The site on this target, a YCII-related domain-containing protein from Emcibacteraceae, posed a problem of mixed chemistry. A binder had to cover aromatic and aliphatic side chains on a β-sheet and an adjoining loop while also satisfying the acids, bases and amides around them. Burying the greasy part could easily mean stranding a charge without water or a partner.

The target sequence was: MNRYEVAIYNEAVRQAYAEGKKHPNYDKAWGDLRYLEVEAESEEDALRIVEKHHPPRHGFIIGDIMLLKEFID

The starting binder, a 122-residue nanobody, was: QVQLVESGGGVVQAGGSLRLSCAASGSTSRIIVMAWYRQAPGNVRRLVAAIRTILGSTNYEDSVRGRFTISRDNAENTVSLQMNSLKPEDTAIYYCNVILRNPRRRGPDDSWGQGTQVTVSS

In silico complex, binder last:
């Protein structure tokens, strides 16, 4: 089990704000890069977990993932 | 502090091709996404294509998929947009954009180029 940091933002929110509008489902802060900590068995698993809760079809873009800590059994 | 310099814009006939280029300099190790946006007359800027520098995957606006290709030269911190089968509706100012990893929130999360004009005549 490892700890990852995932950098993520929402492009649909960025676009709405550029048009002078609010996004109907996501607050303005999602237009800025946000950092999520995720515990997962691998990088691929961490990305899958984040995409489940922040799906690309809703405008989310994962920019980067970084291993913060590896847990040794 | 990333500076972006775009090039490659111009005037081209419909059906033609252009290649845009954007060179990044400064604190480029923080760049995690490189992208092209465009702004048509009377409209706001919209995303055209993006490439994730670490993850490697690309994303395209539906209207350009199959015609435009975004690519990156890792050694030179340069992002390019190959534009084929150009149409008059592709006429716009094209802007380079980068997203920067900034976990301490000391400055903006992105940087923009000055823009380069692309004009597609019928």
């Amino acid at each position: 089990m490892n700890r990852y940091e995932v950098a993520i933002y929402n492009e649909a929110v960025r676009q709405a704000y550029a048009e002078g509008k609010k996004h109907p489902n996501y607050d303005k802060a999602w237009g800025d890069l946000r950092y999520l900590e995720v515990e997962a068995e691998s990088e691929e698993d961490a990305l899958r977990i984040v995409e489940k809760h922040h799906p690309p079809r809703h405008g989310f873009i994962i920019g980067d993932i970084m291993l913060l800590k590896e847990f040794i059994d | 502090q990333v500076q972006l310099v775009e090039s490659g814009g111009g005037v081209v006939q419909a059906g033609g091709s252009l290649r845009l280029s954007c060179a990044a300099s400064g604190s480029t190790s923080r760049i995690i996404v490189m992208a092209w946006y465009r702004q048509a007359p009377g409209n706001v800027r919209r995303l055209v294509a993006a490439i994730r520098t670490i993850l490697g995957s690309t994303n395209y606006e539906d209207s350009v998929r199959g015609r435009f290709t975004i690519s990156r030269d890792n050694a030179e911190n340069t992002v390019s947009l190959q534009m084929n089968s150009l149409k008059p509706e592709d006429t716009a100012i094209y802007y380079c954009n980068v997203i920067l990893r900034n976990p301490r929130r000391r400055g903006p999360d992105d940087s923009w180029g000055q823009g380069t004009q692309v004009t597609v005549s019928s």

Numbering runs sequentially along each chain, not by an antibody scheme. All structures were computed, so every effect on binding is a prediction, not a measurement.

At the outset, the nanobody's framework lay against the target helix bearing Glu11, Arg14, Gln15 and Glu19. CDR1 and CDR2 met the strand around target Gly63, and CDR3 reached target Tyr9, Leu33 and Tyr35. Each mutant was built from and compared with the template, the best design up to that point; mutations always refer to the binder.

With p.Asn97Asp, the interface was predicted to be far less stable. Asn97, in CDR3, had hydrogen-bonded to target Arg14, and a carboxylate might have seemed a natural partner for that arginine. Yet the mutant could not be placed reliably on the target, so the cause remained unclear.

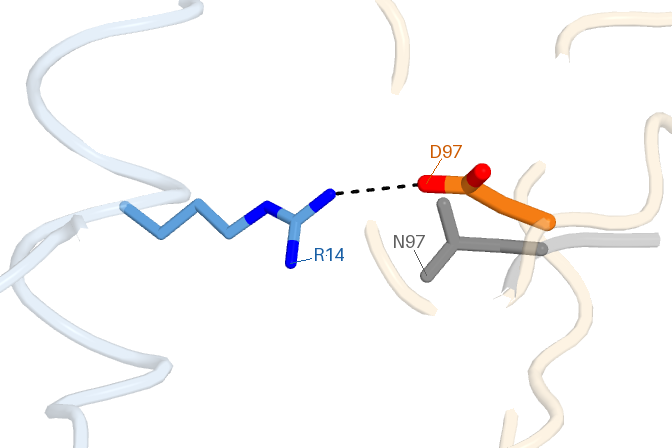
The p.Asn97Asp site beside target Arg14, with the old side chain gray, the new one orange and the target blue. Each close-up shows one of several predicted models, with close polar atoms joined by dashes; the description keeps to bonds found in a majority of the models.

By the model's reckoning, p.Leu100Val/p.Asn102Gln bound about as well as the template. In CDR3, Leu100 had grazed target Leu33 and Tyr35, and valine grazed only Leu33. Gln102 kept the hydrogen bond to Tyr35, understandably, since it came from the binder's backbone. Pro103 lost its packing against Tyr35 and Asn97 its bond to Arg14, at no evident net cost.

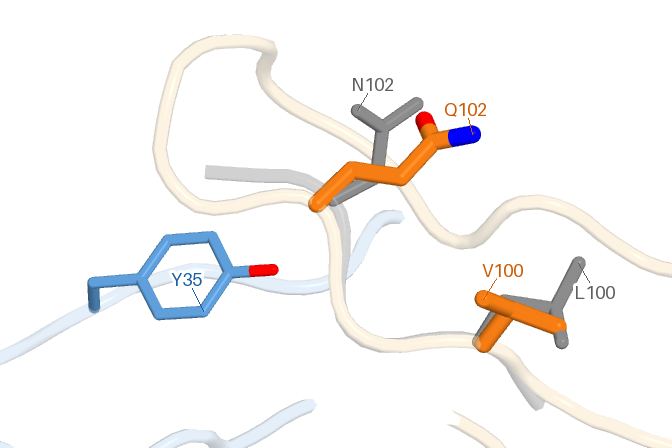
The p.Leu100Val/p.Asn102Gln mutations with target Tyr35.

The CDR3 pair p.Asn102Ser/p.Arg105Glu greatly loosened the predicted hold. Asn102 had used its backbone to reach target Tyr35, and Arg105 had had no consistent partner. No trustworthy complex emerged. A change in loop shape, or the reversal of charge near an acidic target, might have been responsible.

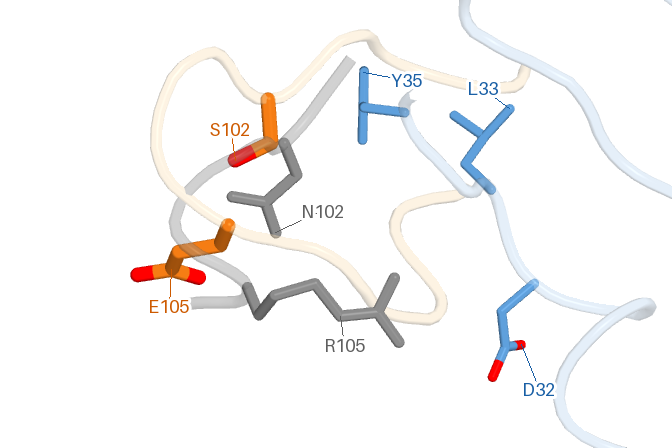
The p.Asn102Ser/p.Arg105Glu mutations with target Asp32, Leu33 and Tyr35.

The computed interaction suffered badly with p.Pro103Leu/p.Asp109Glu. These CDR3 positions had rested against target Tyr35 and Leu33 respectively, and the mutant's binding mode was uncertain. Proline both restrains a loop and sits well on an aromatic ring, so its loss was a reasonable suspect, though the longer acid could not be excluded.

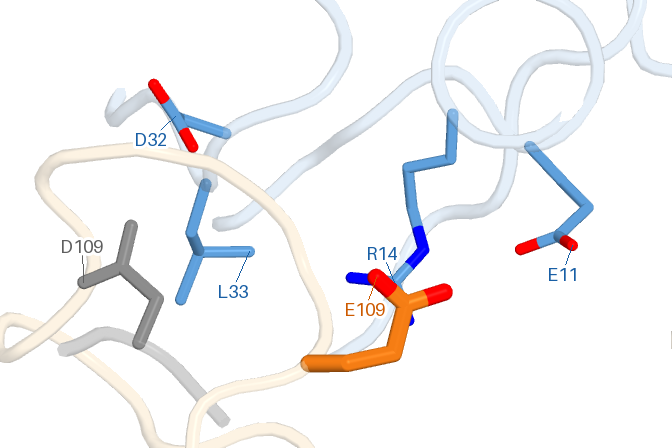
The p.Asp109Glu mutation, overlaid on the template's pose, with target Glu11, Arg14, Asp32 and Leu33.

Built from the same template, p.Ile54Leu/p.Asp109Arg was the weaker predicted binder. Ile54 in CDR2 had leaned against target Asp64, whereas leucine, branching farther out, only brushed Asp64 and Ile65. Arg109 gave up the contact with target Leu33 and found no replacement, while Pro103 slipped off Tyr35. Thinner packing in both loops probably added up.

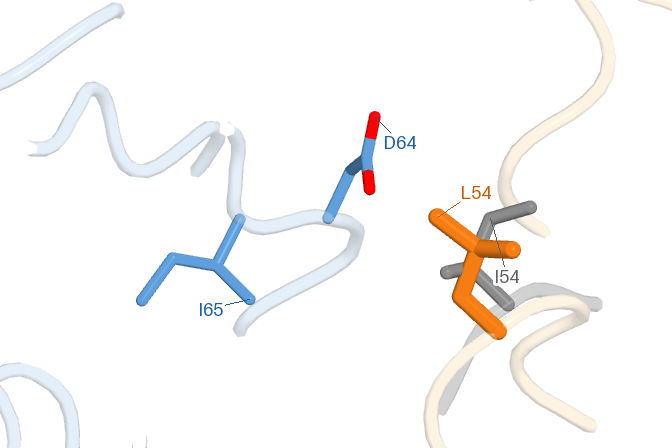
The p.Ile54Leu mutation with target Asp64 and Ile65.

After p.Leu55Asn/p.Ile99Asp, the modelled interface was much less stable. Leu55 in CDR2 had covered target Ile62, and Ile99 in CDR3 had lain against target Tyr9 and Leu33. No dependable pose was found. Short polar groups are costly to bury against such surfaces, which could have hurt at either position.

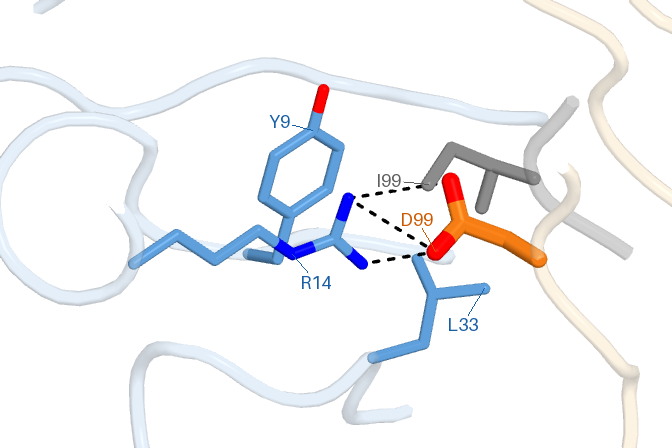
The p.Ile99Asp mutation with target Tyr9, Arg14 and Leu33.

The model rated p.Ile32Leu/p.Arg105Tyr a far weaker binder than the template. Ile32 in CDR1 had nestled among target Leu33, Gly63 and Asp64, while Arg105 had made no lasting contact. The mutant's placement was unresolved. Even an isomer can misfit a snug site, but this was also another heavy loss involving Arg105.

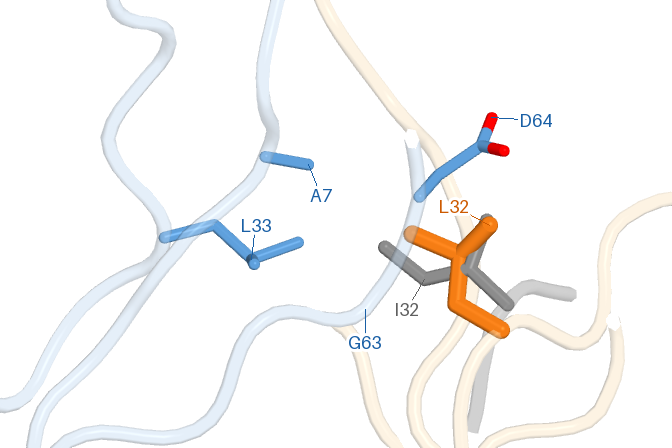
The p.Ile32Leu mutation with target Ala7, Leu33, Gly63 and Asp64.

The single mutation p.Leu55Arg left the predicted hold neither tighter nor looser. Arginine abandoned target Ile62 for salt bridges with target Glu43 and Glu44. Its neighbors rearranged: Arg52 met target Ile61, and Ile54 moved from Asp64 to the target's Leu47 and Ile65. The Asn97 bond to Arg14 also disappeared. The new interactions apparently just repaid what was lost.

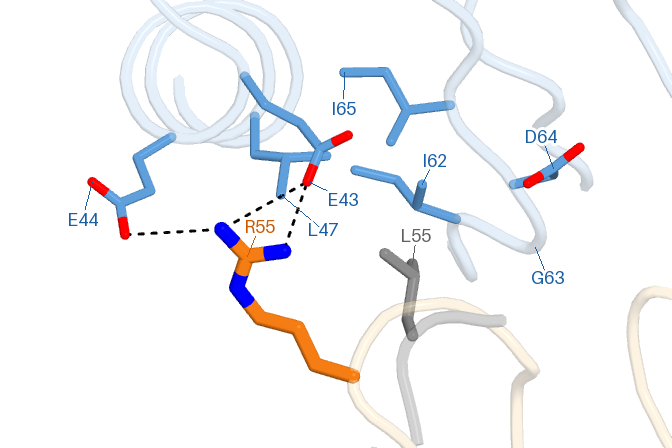
The p.Leu55Arg mutation with target Glu43, Glu44, Leu47 and Ile62 through Ile65.

With p.Arg101Gly/p.Asp109Leu, the predicted interaction suffered severely. Arg101 in CDR3 had done double duty, lying against target Tyr35 and forming a salt bridge with target Asp64, while Asp109 had touched Leu33. The mutant had no well-defined pose. Glycine could fill neither of the arginine's roles and would loosen the loop, making it the likelier, though unproven, cause.

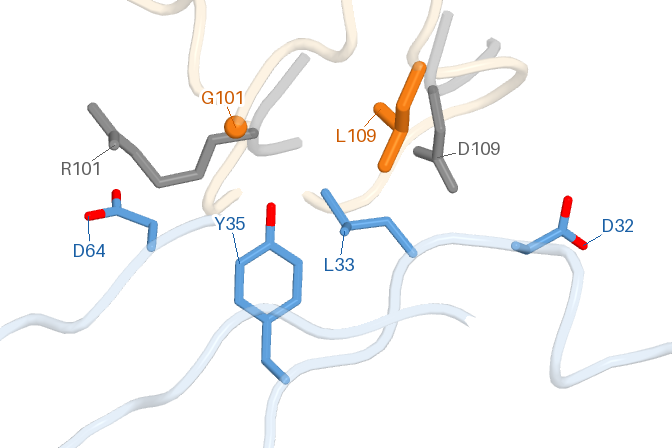
The p.Arg101Gly/p.Asp109Leu mutations with target Asp32, Leu33, Tyr35 and Asp64.

The p.Ile32Ala/p.Leu55Ile mutant was expected to be weaker than its template. Alanine removed most of the side chain that had fitted among target Leu33, Gly63 and Asp64, and isoleucine reshaped the one covering target Ile62. An underfilled CDR1 site was plausible, but the docking was too uncertain to show it.

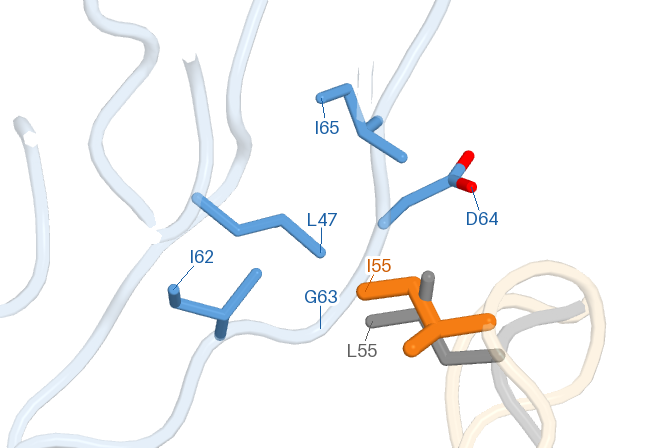
The p.Leu55Ile mutation with target Leu47 and Ile62 through Ile65.

The modelled interface after p.Val33Ile/p.Asp110Glu was about as stable as before. Val33 in CDR1 had only just reached target Tyr9 and Gly63, and isoleucine's extra carbon brought it into proper contact with both. Glu110 in CDR3 preserved the aspartate's salt bridge to target Arg14. Meanwhile Asn97 let go of Arg14 and Asp109 of Leu33, perhaps offsetting the gain, and the template stayed unchanged.

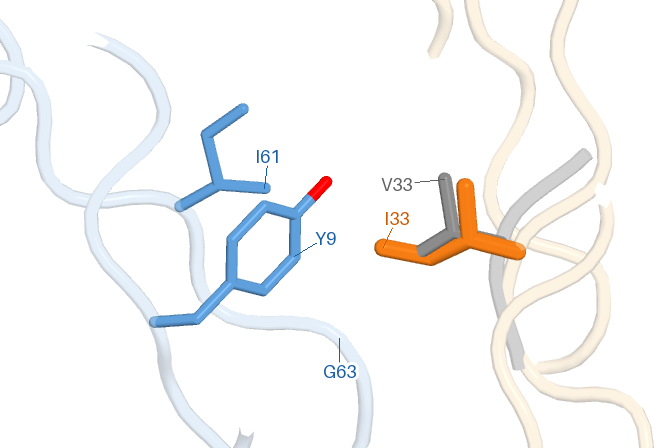
The p.Val33Ile mutation with target Tyr9, Ile61 and Gly63.

According to the model, p.Leu55Ala bound more weakly than the template. A methyl group could not maintain leucine's contact with target Ile62. Arg52 settled against Ile62 and Gly63, but binder Tyr37 and Asn97 both lost hydrogen bonds to target Arg14. As a lone mutation, this suggested that position 55 needed enough reach to engage the target.

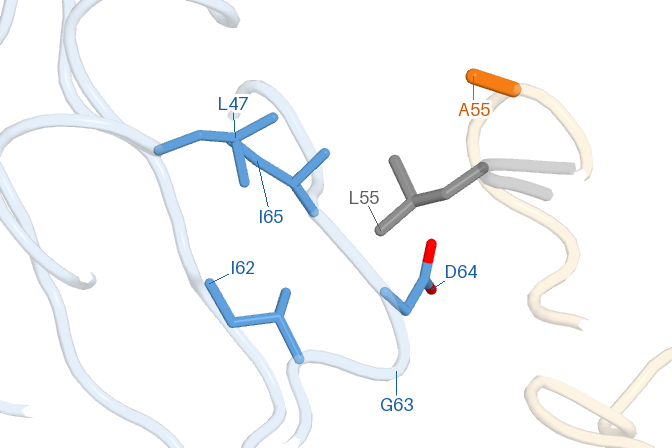
The p.Leu55Ala mutation with target Leu47 and Ile62 through Ile65.

The pair p.Leu55Trp/p.Ile99Arg tightened the predicted hold and became the template. Where leucine had covered only target Ile62, the broad indole spread over the target's Leu47, Ile62, Asp64 and Ile65. Arg99 retained isoleucine's contacts with Tyr9 and Leu33, as its aliphatic stem would allow, and added a hydrogen bond to the backbone of target Gly31. It also lay against target Arg14, bringing like charges close. Wider coverage presumably outweighed that repulsion, although neither mutation could be credited alone.

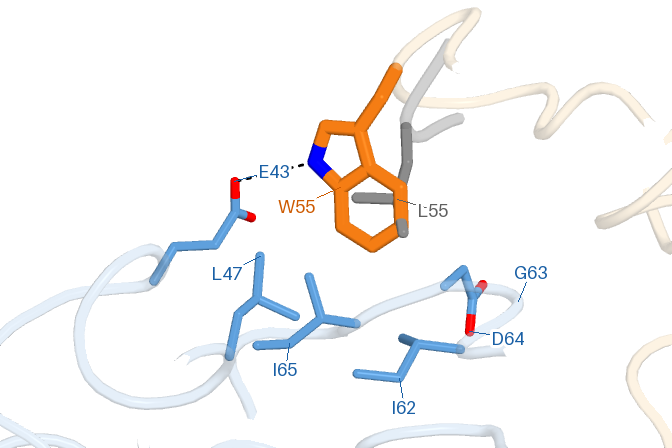
The p.Leu55Trp mutation with target Glu43, Leu47 and Ile62 through Ile65.

The modelled interaction deteriorated sharply with p.Ile32Ser/p.Leu100Gln. Both mutations traded hydrocarbon for polar groups, and no convincing complex resulted. Leu100 had merely skimmed target Leu33 and Tyr35, whereas Ile32 had been seated against Leu33, Gly63 and Asp64, so suspicion fell more on the small, polar serine.

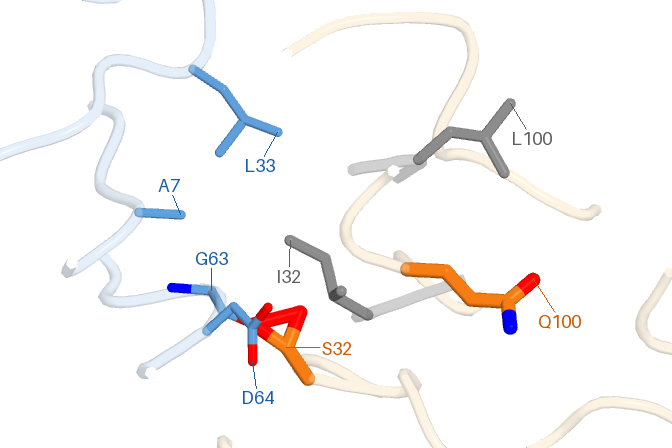
The p.Ile32Ser/p.Leu100Gln mutations with target Ala7, Leu33, Gly63 and Asp64.

The p.Pro108Ala mutant was predicted to be neither stronger nor weaker than the template, and was not kept. Neither residue at this CDR3 position made steady contact with the target, and the proline's rigidity seemed dispensable.

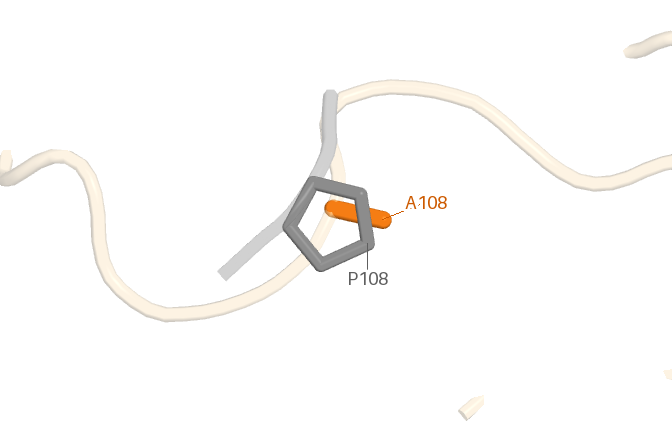
The p.Pro108Ala mutation, with no target residue near enough to draw.

When p.Val33Ile/p.Asp110Glu was tried on the template containing Trp55 and Arg99, the predicted interface was more stable, and both mutations were carried forward. Again Ile33 closed the gap to target Tyr9 and Gly63, and Glu110 kept the salt bridge to Arg14. Asp109 lost its packing against target Leu33 and a hydrogen bond to that residue's backbone. The local gain looked the same as in the earlier, neutral attempt, so the background evidently mattered, though the contacts did not settle how.

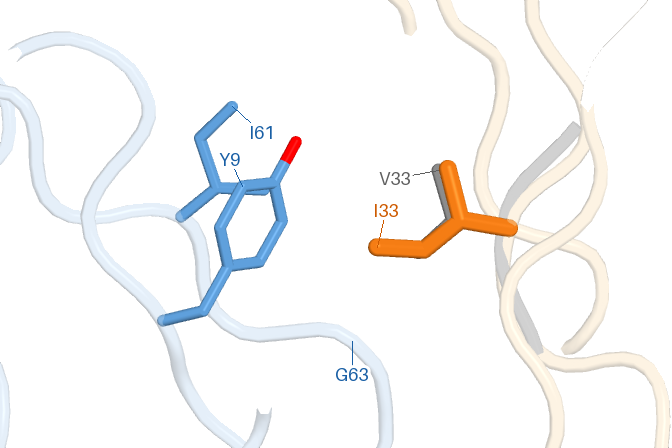
The p.Val33Ile mutation on this template, with target Tyr9, Ile61 and Gly63.

By the model's estimate, p.Ile32Phe/p.Arg52Ser was a much weaker binder. Phe32 kept isoleucine's partners and also reached target Ala7. In CDR2, Ser52 gave up the arginine's hydrogen bond to the target Ile62 backbone and only brushed Ile62 and Gly63. Farther away, Arg99 lost its contacts with target Arg14 and Gly31, and Arg101 its packing against Asp64. The bulky ring may have displaced CDR3, though serine's contribution could not be separated.

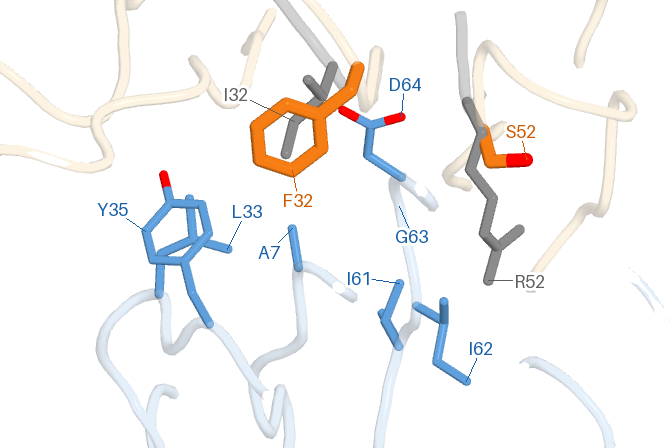
The p.Ile32Phe/p.Arg52Ser mutations with target Ala7, Leu33, Tyr35 and Ile61 through Asp64.

With p.Arg52Val alone, the computed interaction benefited, and this mutant became the template. Valine also surrendered the hydrogen bond to target Ile62, but it sat snugly against Gly63, where the absence of a side chain leaves the strand open to close approach. Binder Asn59 gained contact with target Ile61, and Asp109 no longer lay near the like-charged target Asp32. Compact nonpolar packing apparently served better here than a long, charged hydrogen-bond donor.

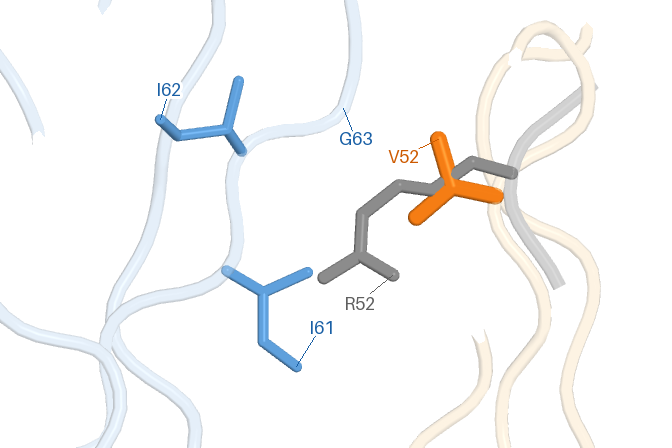
The p.Arg52Val mutation with target Ile61, Ile62 and Gly63.

That design, carrying p.Val33Ile/p.Arg52Val/p.Leu55Trp/p.Ile99Arg/p.Asp110Glu, was the best overall, with a confidently modelled interface and far better predicted binding than the start.

Its sequence was: QVQLVESGGGVVQAGGSLRLSCAASGSTSRIIIMAWYRQAPGNVRRLVAAIVTIWGSTNYEDSVRGRFTISRDNAENTVSLQMNSLKPEDTAIYYCNVRLRNPRRRGPDESWGQGTQVTVSS

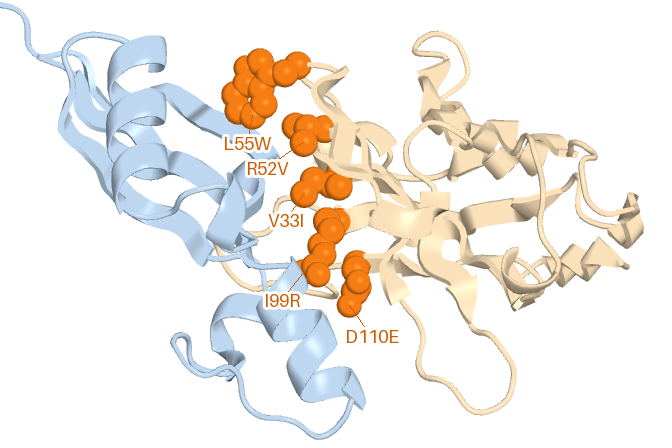
The whole final complex, with the target pale blue, the binder pale orange and the side chains that differ from the start as orange spheres.

The predictions favored close nonpolar coverage of the target strand from Ile61 to Ile65. That meant β-branched side chains around Gly63, supplied by binder Ile32, Ile33 and Val52, with Ile54 against Asp64 and a broad aromatic at position 55 reaching toward target Leu47. They also favored long, charged side chains around that core. Arg99 spanned target Tyr9 and the Gly31 backbone, Arg101 paired with target Glu5 and Asp64, and an acid at position 110 answered target Arg14. Pro103 and the backbone of residue 102 held target Tyr35, while framework Tyr37, Val44, Arg46, Leu47 and Trp112 covered the helix.

The predictions argued most directly against an acid at position 97 and truncation at position 55. Every mutant that replaced Ile32, Arg101, Pro103, Arg105 or Asp109 also lost ground, as did the one with an acid at position 99, but each carried a second mutation, so those warnings were less certain. Added contacts or salt bridges did not guarantee a predicted gain; the favored designs filled gaps over the sheet while keeping CDR3 engaged.